# Nanobody side-chain changes against a uS10 domain protein

The target was a small ribosomal subunit protein uS10 domain-containing protein from Apansporoblastina, possibly a single domain of it. The site comprised a helix, an adjacent strand near the C-terminus and a stretch near the N-terminus. All structures and binding outcomes were predicted, not measured.

Target sequence: MSTVVDKKEEIPTIDLGEVRNITITLSGTDRKIMNKFSKEFYDFIQKFDPSAKEPVILPTAEAVFTTRKSPCGNGTATFSKHTLRVFQRKFDLTAHDKNITRVAEFLKNSTIDAQLKVNF

Starting nanobody: DVQLVESGGGLVQPGGSLRLSCAASGRTSSIVLMGWFRQAPGKAREFVVAITRGGIIIDAVSLEGRFTISRDNAKNTVYLQINSLRPEDTAVYYCASSESFPRFGFDRPSNYDYWGQGTLVTVSS

Backbone model:
């Protein structure tokens, strides 16, 4: 009987994570907040990837809704036009897995929606 | 203690769509991360997508955006919308939740504290 060498043990491997390619899309409905946050976020991610390119400003998504105001009597119908604009910025960076968590923590204190696409 | 129950699985044709649900109950206020994994026959459990309590979505680029997570906080339920279904999407889909952000490895099953029993999605070829 081999007491040790013939048995392959399942030793827990401490996985320190990998370097990942990350695409982050920020979305928001306030242009001024988006511009300010994008600059702050860009400065933040450069700590992890100094070669990160400036964010790409994506085309603004617009949705236009027309609703009818409450008419009084038989007068001409009046309509209200509502436009929802969604401003979007795309960031690309390369960062270690642990920095994904730090990015998520940075983003949780904002009104900006974020989606992270990672090459797991 | 958190319980997760998946539903919505079934047999679909290629190109079709399904919406899976994961209802959470118990100490749901402790949940900071919920996500979906899948396991095809003979393969390891694979990360699909996750959503944080704050609404941040983390997904795997290899799934080509066909998988969309959403959340209904009033019902403590997350959904997985699967579009353009392919035969390789055939798997048992598992909902998972965590009471802490992982230090790294959002895609690692070991970082999730609670798991559902899974719901089978079969895409006929």
């Amino acid at each position: 009987m081999s007491t040790v060498v013939d048995k392959k043990e399942e030793i827990p491997t401490i996985d320190l994570g990998e370097v990942r390619n990350i695409t982050i899309t920020l979305s928001g409905t306030d242009r001024k907040i988006m511009n300010k946050f994008s600059k702050e976020f860009y400065d933040f991610i450069q700590k992890f990837d100094p070669s990160a390119k400036e964010p790409v400003i994506l085309p603004t998504a617009e949705a236009v809704f027309t609703t009818r105001k409450s008419p009084c009597g038989n007068g001409t119908a009046t309509f209200s036009k509502h436009t929802l604009r969604v401003f979007q910025r795309k960031f690309d960076l390369t960062a270690h897995d642990k920095n994904i968590t730090r990015v998520a923590e940075f983003l949780k204190n904002s009104t900006i929606d974020a989606q992270l696409k990672v090459n797991f | 203690d958190v319980q997760l129950v998946e539903s919505g699985g079934g047999l679909v044709q290629p190109g079709g769509s399904l919406r899976l649900s994961c209802a959470a109950s118990g100490r749901t206020s402790s949940i900071v991360l919920m996500g979906w994994f899948r396991q095809a026959p003979g393969k390891a459990r694979e990360f699909v997508v996750a959503i944080t309590r704050g609404g941040i979505i983390i997904d795997a680029v290899s799934l080509e955006g066909r998988f969309t997570i959403s959340r209904d906080n009033a019902k403590n339920t997350v959904y997985l919308q699967i579009n353009s279904l392919r035969p390789e999407d055939t798997a048992v889909y598992y909902c998972a939740s965590s009471e802490s952000f992982p230090r790294f490895g959002f895609d690692r099953p070991s970082n999730y504290d609670y798991w559902g029993q899974g719901t089978l999605v079969t895409v006929s070829s």

Numbering is sequential along each chain, without an antibody scheme. The binder's CDR2 paired backbone to backbone with the target strand from Ala114 to Leu116 and on to Val118, while CDR3 lay against the helix around target Thr101. Each design changed a binder residue in the parent sequence, meaning the best so far, and was compared with it.

## Pro102Ser

In CDR3, Pro102 hydrogen-bonded through its backbone to target Thr101. The serine design came out far behind in the prediction, with no reliable binding geometry. Proline's ring may have held the loop in shape.

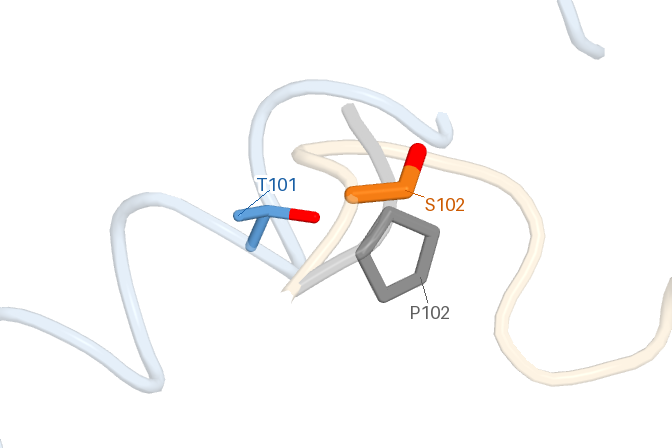
Pro102Ser is overlaid on the parent's pose near target Thr101, with the old side chain gray, the new one orange and target residues blue. In every panel, a dashed line is a polar contact in that particular model; the text follows the consensus of the predictions, so the two can differ.

## Asp59Thr

Asp59 in CDR2 hydrogen-bonded to target Gln115 and paired with the backbone of target Leu116 and Val118. Threonine came out about level in the prediction and was not adopted. It lost the Gln115 bond but kept the pairing, suggesting that the backbone mattered more here.

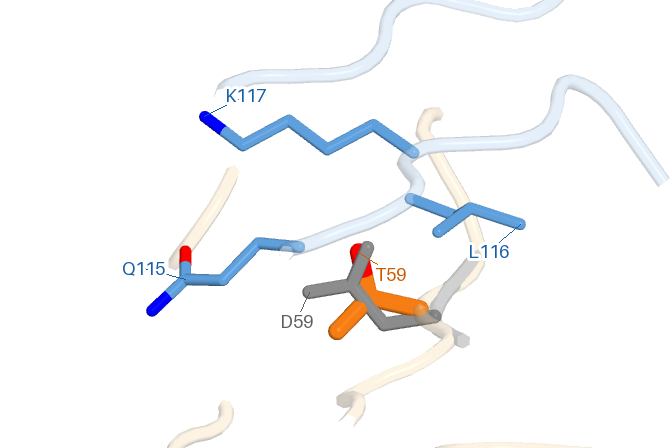
Asp59Thr is shown with target Gln115, Leu116 and Lys117.

## Gly105Lys

Gly105 in CDR3 only grazed target Asp97. With lysine, the prediction put the design far behind and gave no dependable pose. Despite the nearby acid, the loop probably needed glycine's small size or backbone freedom.

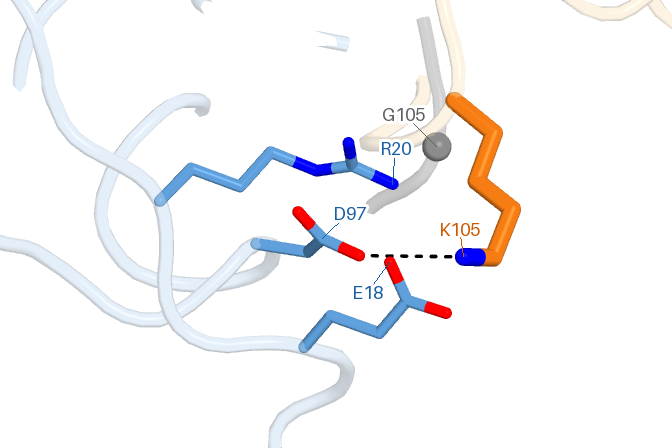
Gly105Lys is shown with target Glu18, Arg20 and Asp97.

## Asp107Tyr

Asp107 in CDR3 formed a salt bridge with target Arg20 and packed against target Phe120. This design fell far behind in the prediction. No convincing complex emerged, perhaps because the ring was too bulky.

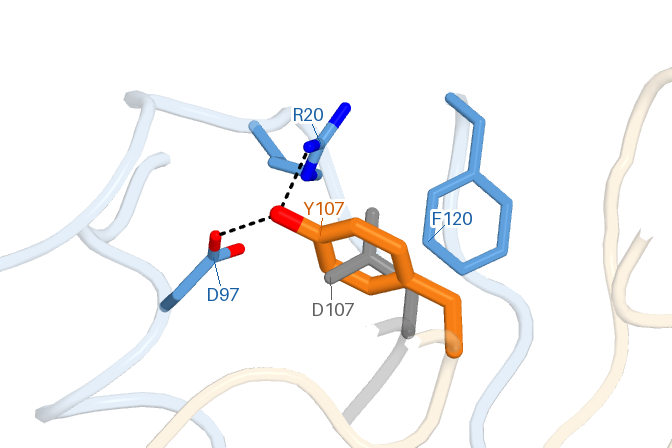
Asp107Tyr is shown with target Arg20, Asp97 and Phe120.

## Ile56Tyr

Ile56 in CDR2 rested on Ala104 and Leu107 of the target helix. Tyrosine came out far behind in the prediction, without a settled pose. A large, polar-tipped ring may not have fitted this hydrophobic patch.

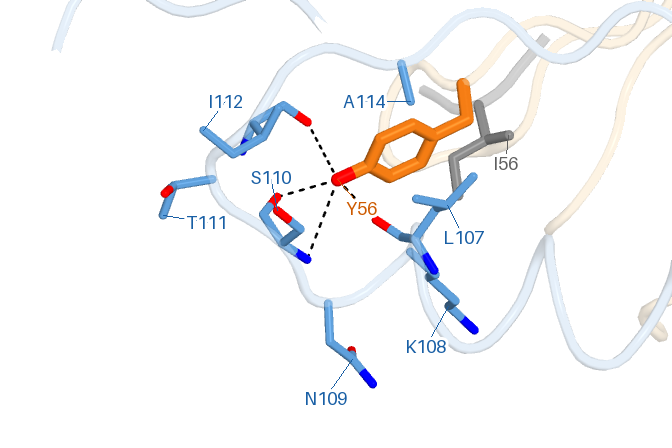
Ile56Tyr is shown with target Leu107 through Ile112, and Ala114.

## Phe104Gln

Phe104 in CDR3 covered target Asp15, Leu16, Gly17, Asp97 and Lys98. The prediction placed glutamine roughly even with the parent sequence, which was kept. Glutamine merely brushed Asp97, while binder Phe101 and Phe106 gained packing on the helix. Either these gains compensated or the ring had contributed little on this largely polar surface.

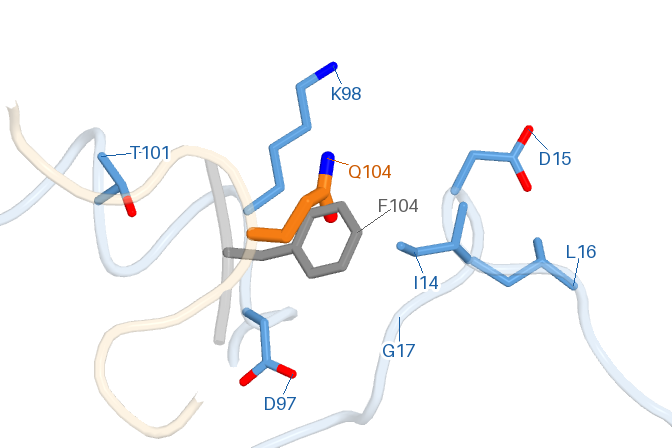
Phe104Gln is shown with target Ile14 through Gly17, Asp97, Lys98 and Thr101.

## Asp107Ala

Alanine replaced the aspartate that contacted target Arg20 and Phe120. It came out behind in the prediction. The Phe120 packing survived, but the salt bridge disappeared, as did the backbone bond from binder Arg103 to target Thr101. Alanine apparently fitted but could not supply aspartate's polar interactions.

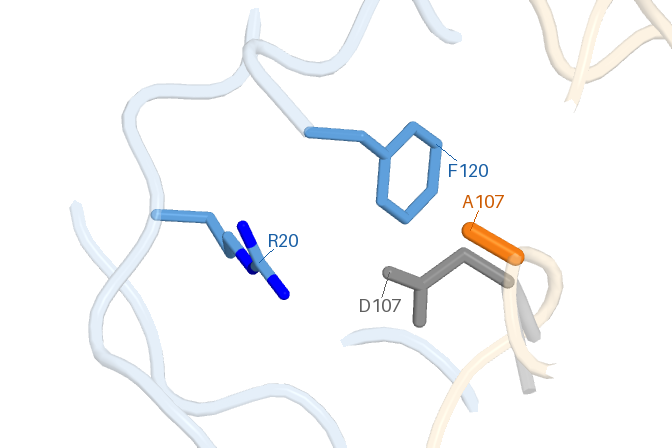
Asp107Ala is shown with target Arg20 and Phe120.

## Phe101His

Phe101 in CDR3 lay against target Glu105. Histidine left the design behind in the prediction. It made only glancing contact with target Thr101, Glu105 and Lys108, suggesting that a polar ring packed less well on the helix.

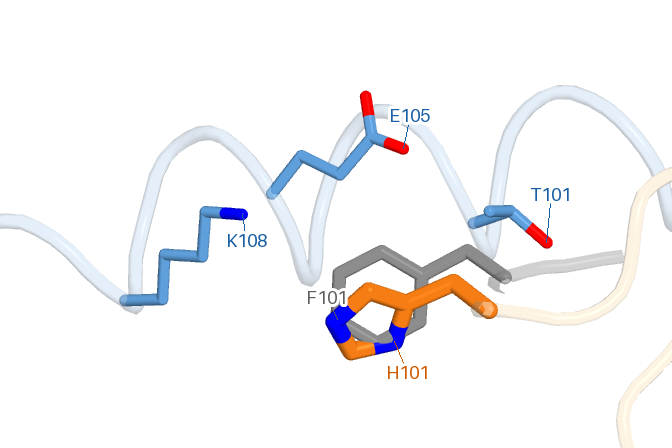
Phe101His is shown with target Thr101, Glu105 and Lys108.

## Gly105Val

Valine replaced the glycine at the edge of target Asp97. The design finished far behind in the prediction and had no trustworthy pose. Together with lysine, this suggested poor tolerance of added bulk, charged or not.

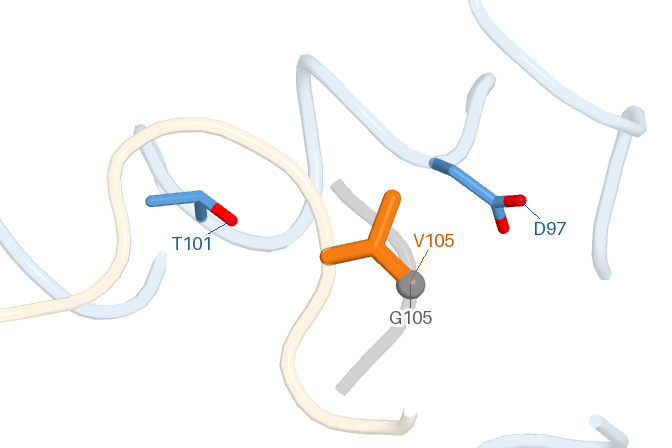
Gly105Val is shown with target Asp97 and Thr101.

## Asp107Val

The aspartate bridging to target Arg20 beside Phe120 became valine. In the prediction it came out far behind, with its placement unresolved. Since alanine had cost less, valine's branched shape probably added to the loss of charge.

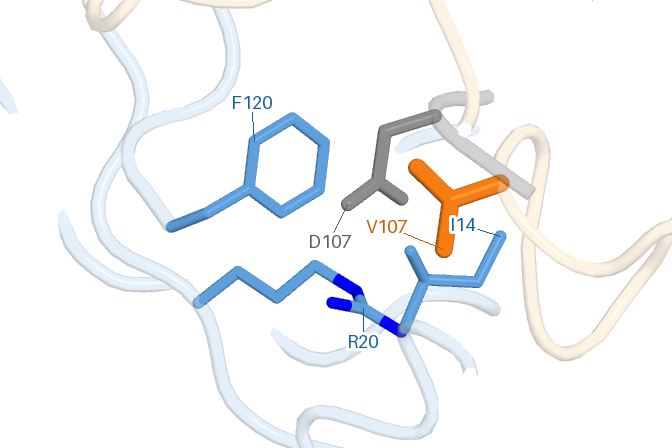
Asp107Val is shown with target Ile14, Arg20 and Phe120.

## Ile56Val

This change removed a methyl group from the isoleucine touching target Ala104 and Leu107. The design came out ahead in the prediction and became the parent sequence. Valine packed on target Leu107 and Ala114, and binder Phe106 reached target Ala104, although binder Arg103 lost its backbone bond to target Thr101. The smaller hydrophobic group may have settled better between helix and strand.

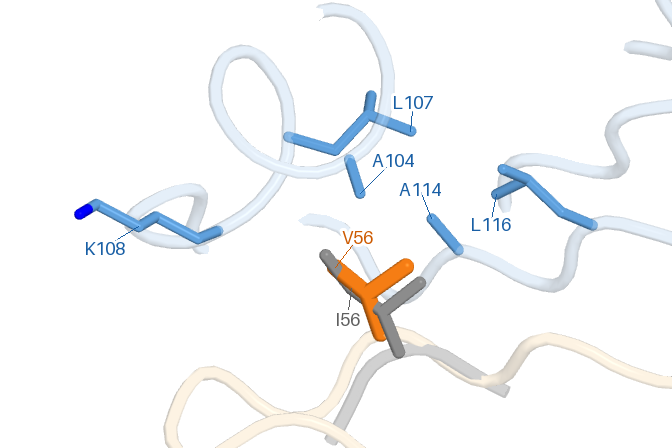
Ile56Val is shown with target Ala104, Leu107, Lys108, Ala114 and Leu116.

## Arg103Asp

Arg103 in CDR3 now only skimmed target Lys98 and Thr101. Reversing its charge put the design behind in the prediction. Aspartate scarcely reached Lys98, and binder Phe101 lost its packing on target Ala104. These small shifts did not clearly explain the result.

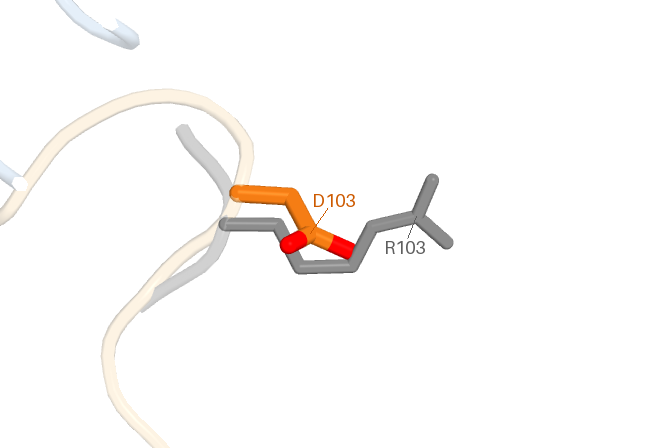
Arg103Asp is shown with no target residue near enough to draw.

## Val56Asp

Val56 sat against target Leu107 and Ala114. Aspartate came out far behind in the prediction, and no credible pose was found. Burying a charge among hydrophobic side chains was the likely cost.

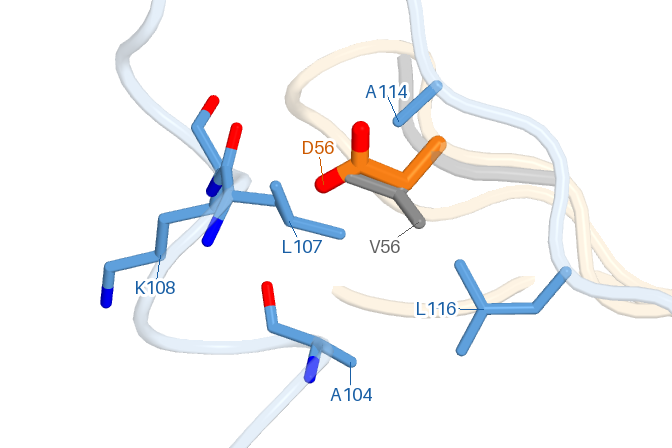
Val56Asp is overlaid on the parent's pose with target Ala104, Leu107, Lys108, Ala114 and Leu116.

## Asp107Tyr on the Val56 parent

Here Asp107 still contacted target Arg20 and Phe120, and also lay near the like charge of target Asp97. Tyrosine again trailed far behind in the prediction, lacking a reliable pose. Any relief from repulsion seemed insufficient to offset its bulk and the lost carboxylate.

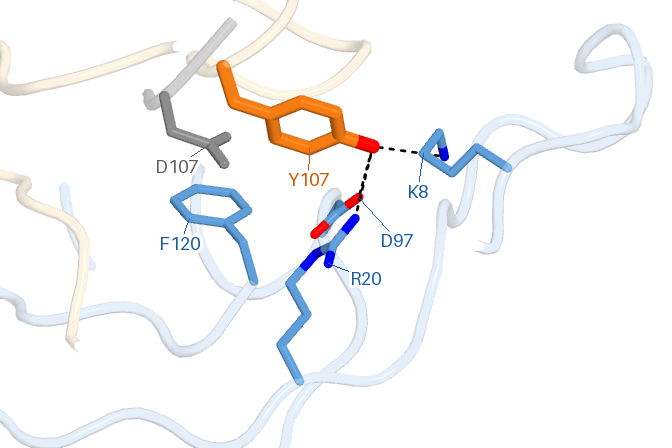
Asp107Tyr is shown with target Lys8, Arg20, Asp97 and Phe120.

## Asp107Met

Methionine replaced the same aspartate amid target Arg20, Asp97 and Phe120. The prediction left it far behind, with no dependable geometry. Even a flexible hydrophobic chain appeared unsuited to this charged, possibly cramped spot.

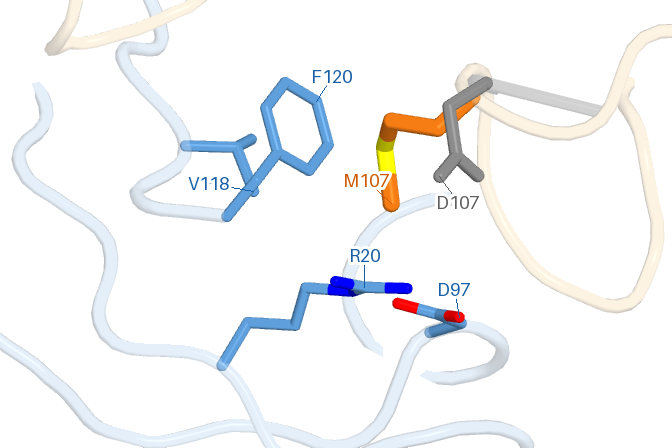
Asp107Met is shown with target Arg20, Asp97, Val118 and Phe120.

## Ile58Phe

Ile58 in CDR2 packed against target Leu116 and Phe120. Phenylalanine came out far behind in the prediction and yielded no convincing complex. The larger ring may have crowded the neighboring strand pairing.

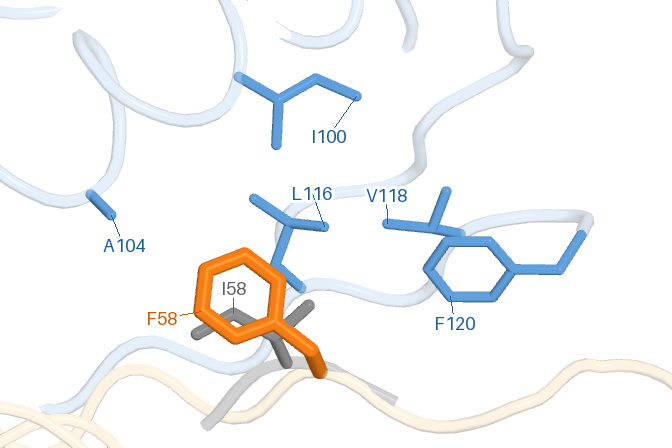
Ile58Phe is shown with target Ile100, Ala104, Leu116, Val118 and Phe120.

## Phe101Leu

In this parent, Phe101 contacted target Thr101, Ala104 and Glu105. Leucine moved the design ahead in the prediction and was kept. It retained the Thr101 and Glu105 packing, while binder Val56 shifted from target Ala114 to Ala104. Binder Gly105 gained a backbone hydrogen bond to target Asp97, and binder Phe106 moved from target Ala104 to Phe120. A smaller, still hydrophobic side chain probably let CDR3 reseat. Binder Asp107 lost its salt bridge to target Arg20, so that bridge alone was unlikely to explain the position's sensitivity.

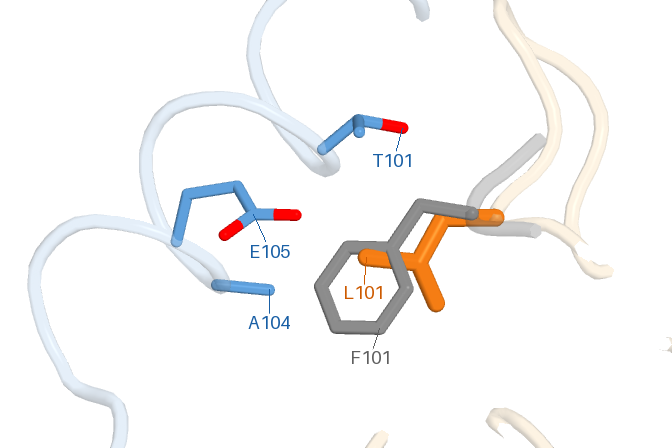
Phe101Leu is shown with target Thr101, Ala104 and Glu105.

## Final design and the target's preferences

The best design, Ile56Val + Phe101Leu, came out far ahead of the starting nanobody in the prediction, with a confidently modelled interface.

Final nanobody: DVQLVESGGGLVQPGGSLRLSCAASGRTSSIVLMGWFRQAPGKAREFVVAITRGGVIIDAVSLEGRFTISRDNAKNTVYLQINSLRPEDTAVYYCASSESLPRFGFDRPSNYDYWGQGTLVTVSS

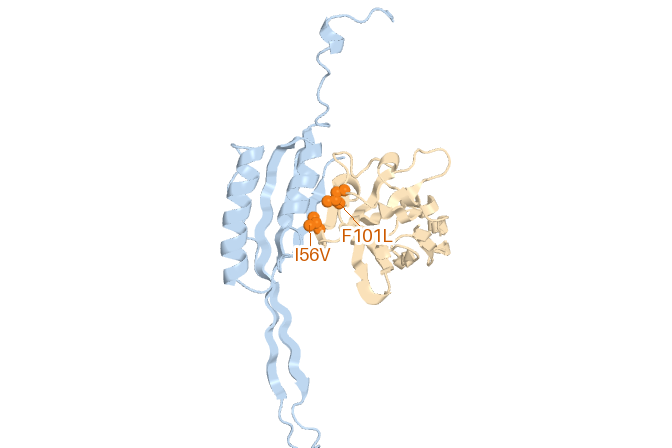
The final complex shows the target in pale blue, the binder in pale orange and the changed side chains as orange spheres.

The predictions favored a binder that paired Ile57, Asp59 and Val61 with the backbone of the target's C-terminal strand and gathered Phe47, Ile58 and Phe106 around target Phe120. They preferred modest aliphatic side chains at binder positions 56, 58 and 101: valine on target Ala104 and Leu107, isoleucine on target Leu116, and leuc­ine on target Thr101 and Glu105.

In CDR3, they favored keeping Pro102, Arg103, Gly105 and Asp107, whereas binder positions 59 and 104 each tolerated a neutral polar replacement. The changes they disfavored were aromatic bulk at binder positions 56 and 58, acids at 56 and 103, a polar ring at 101, serine at 102, added bulk at 105 and hydrophobic replacements at 107.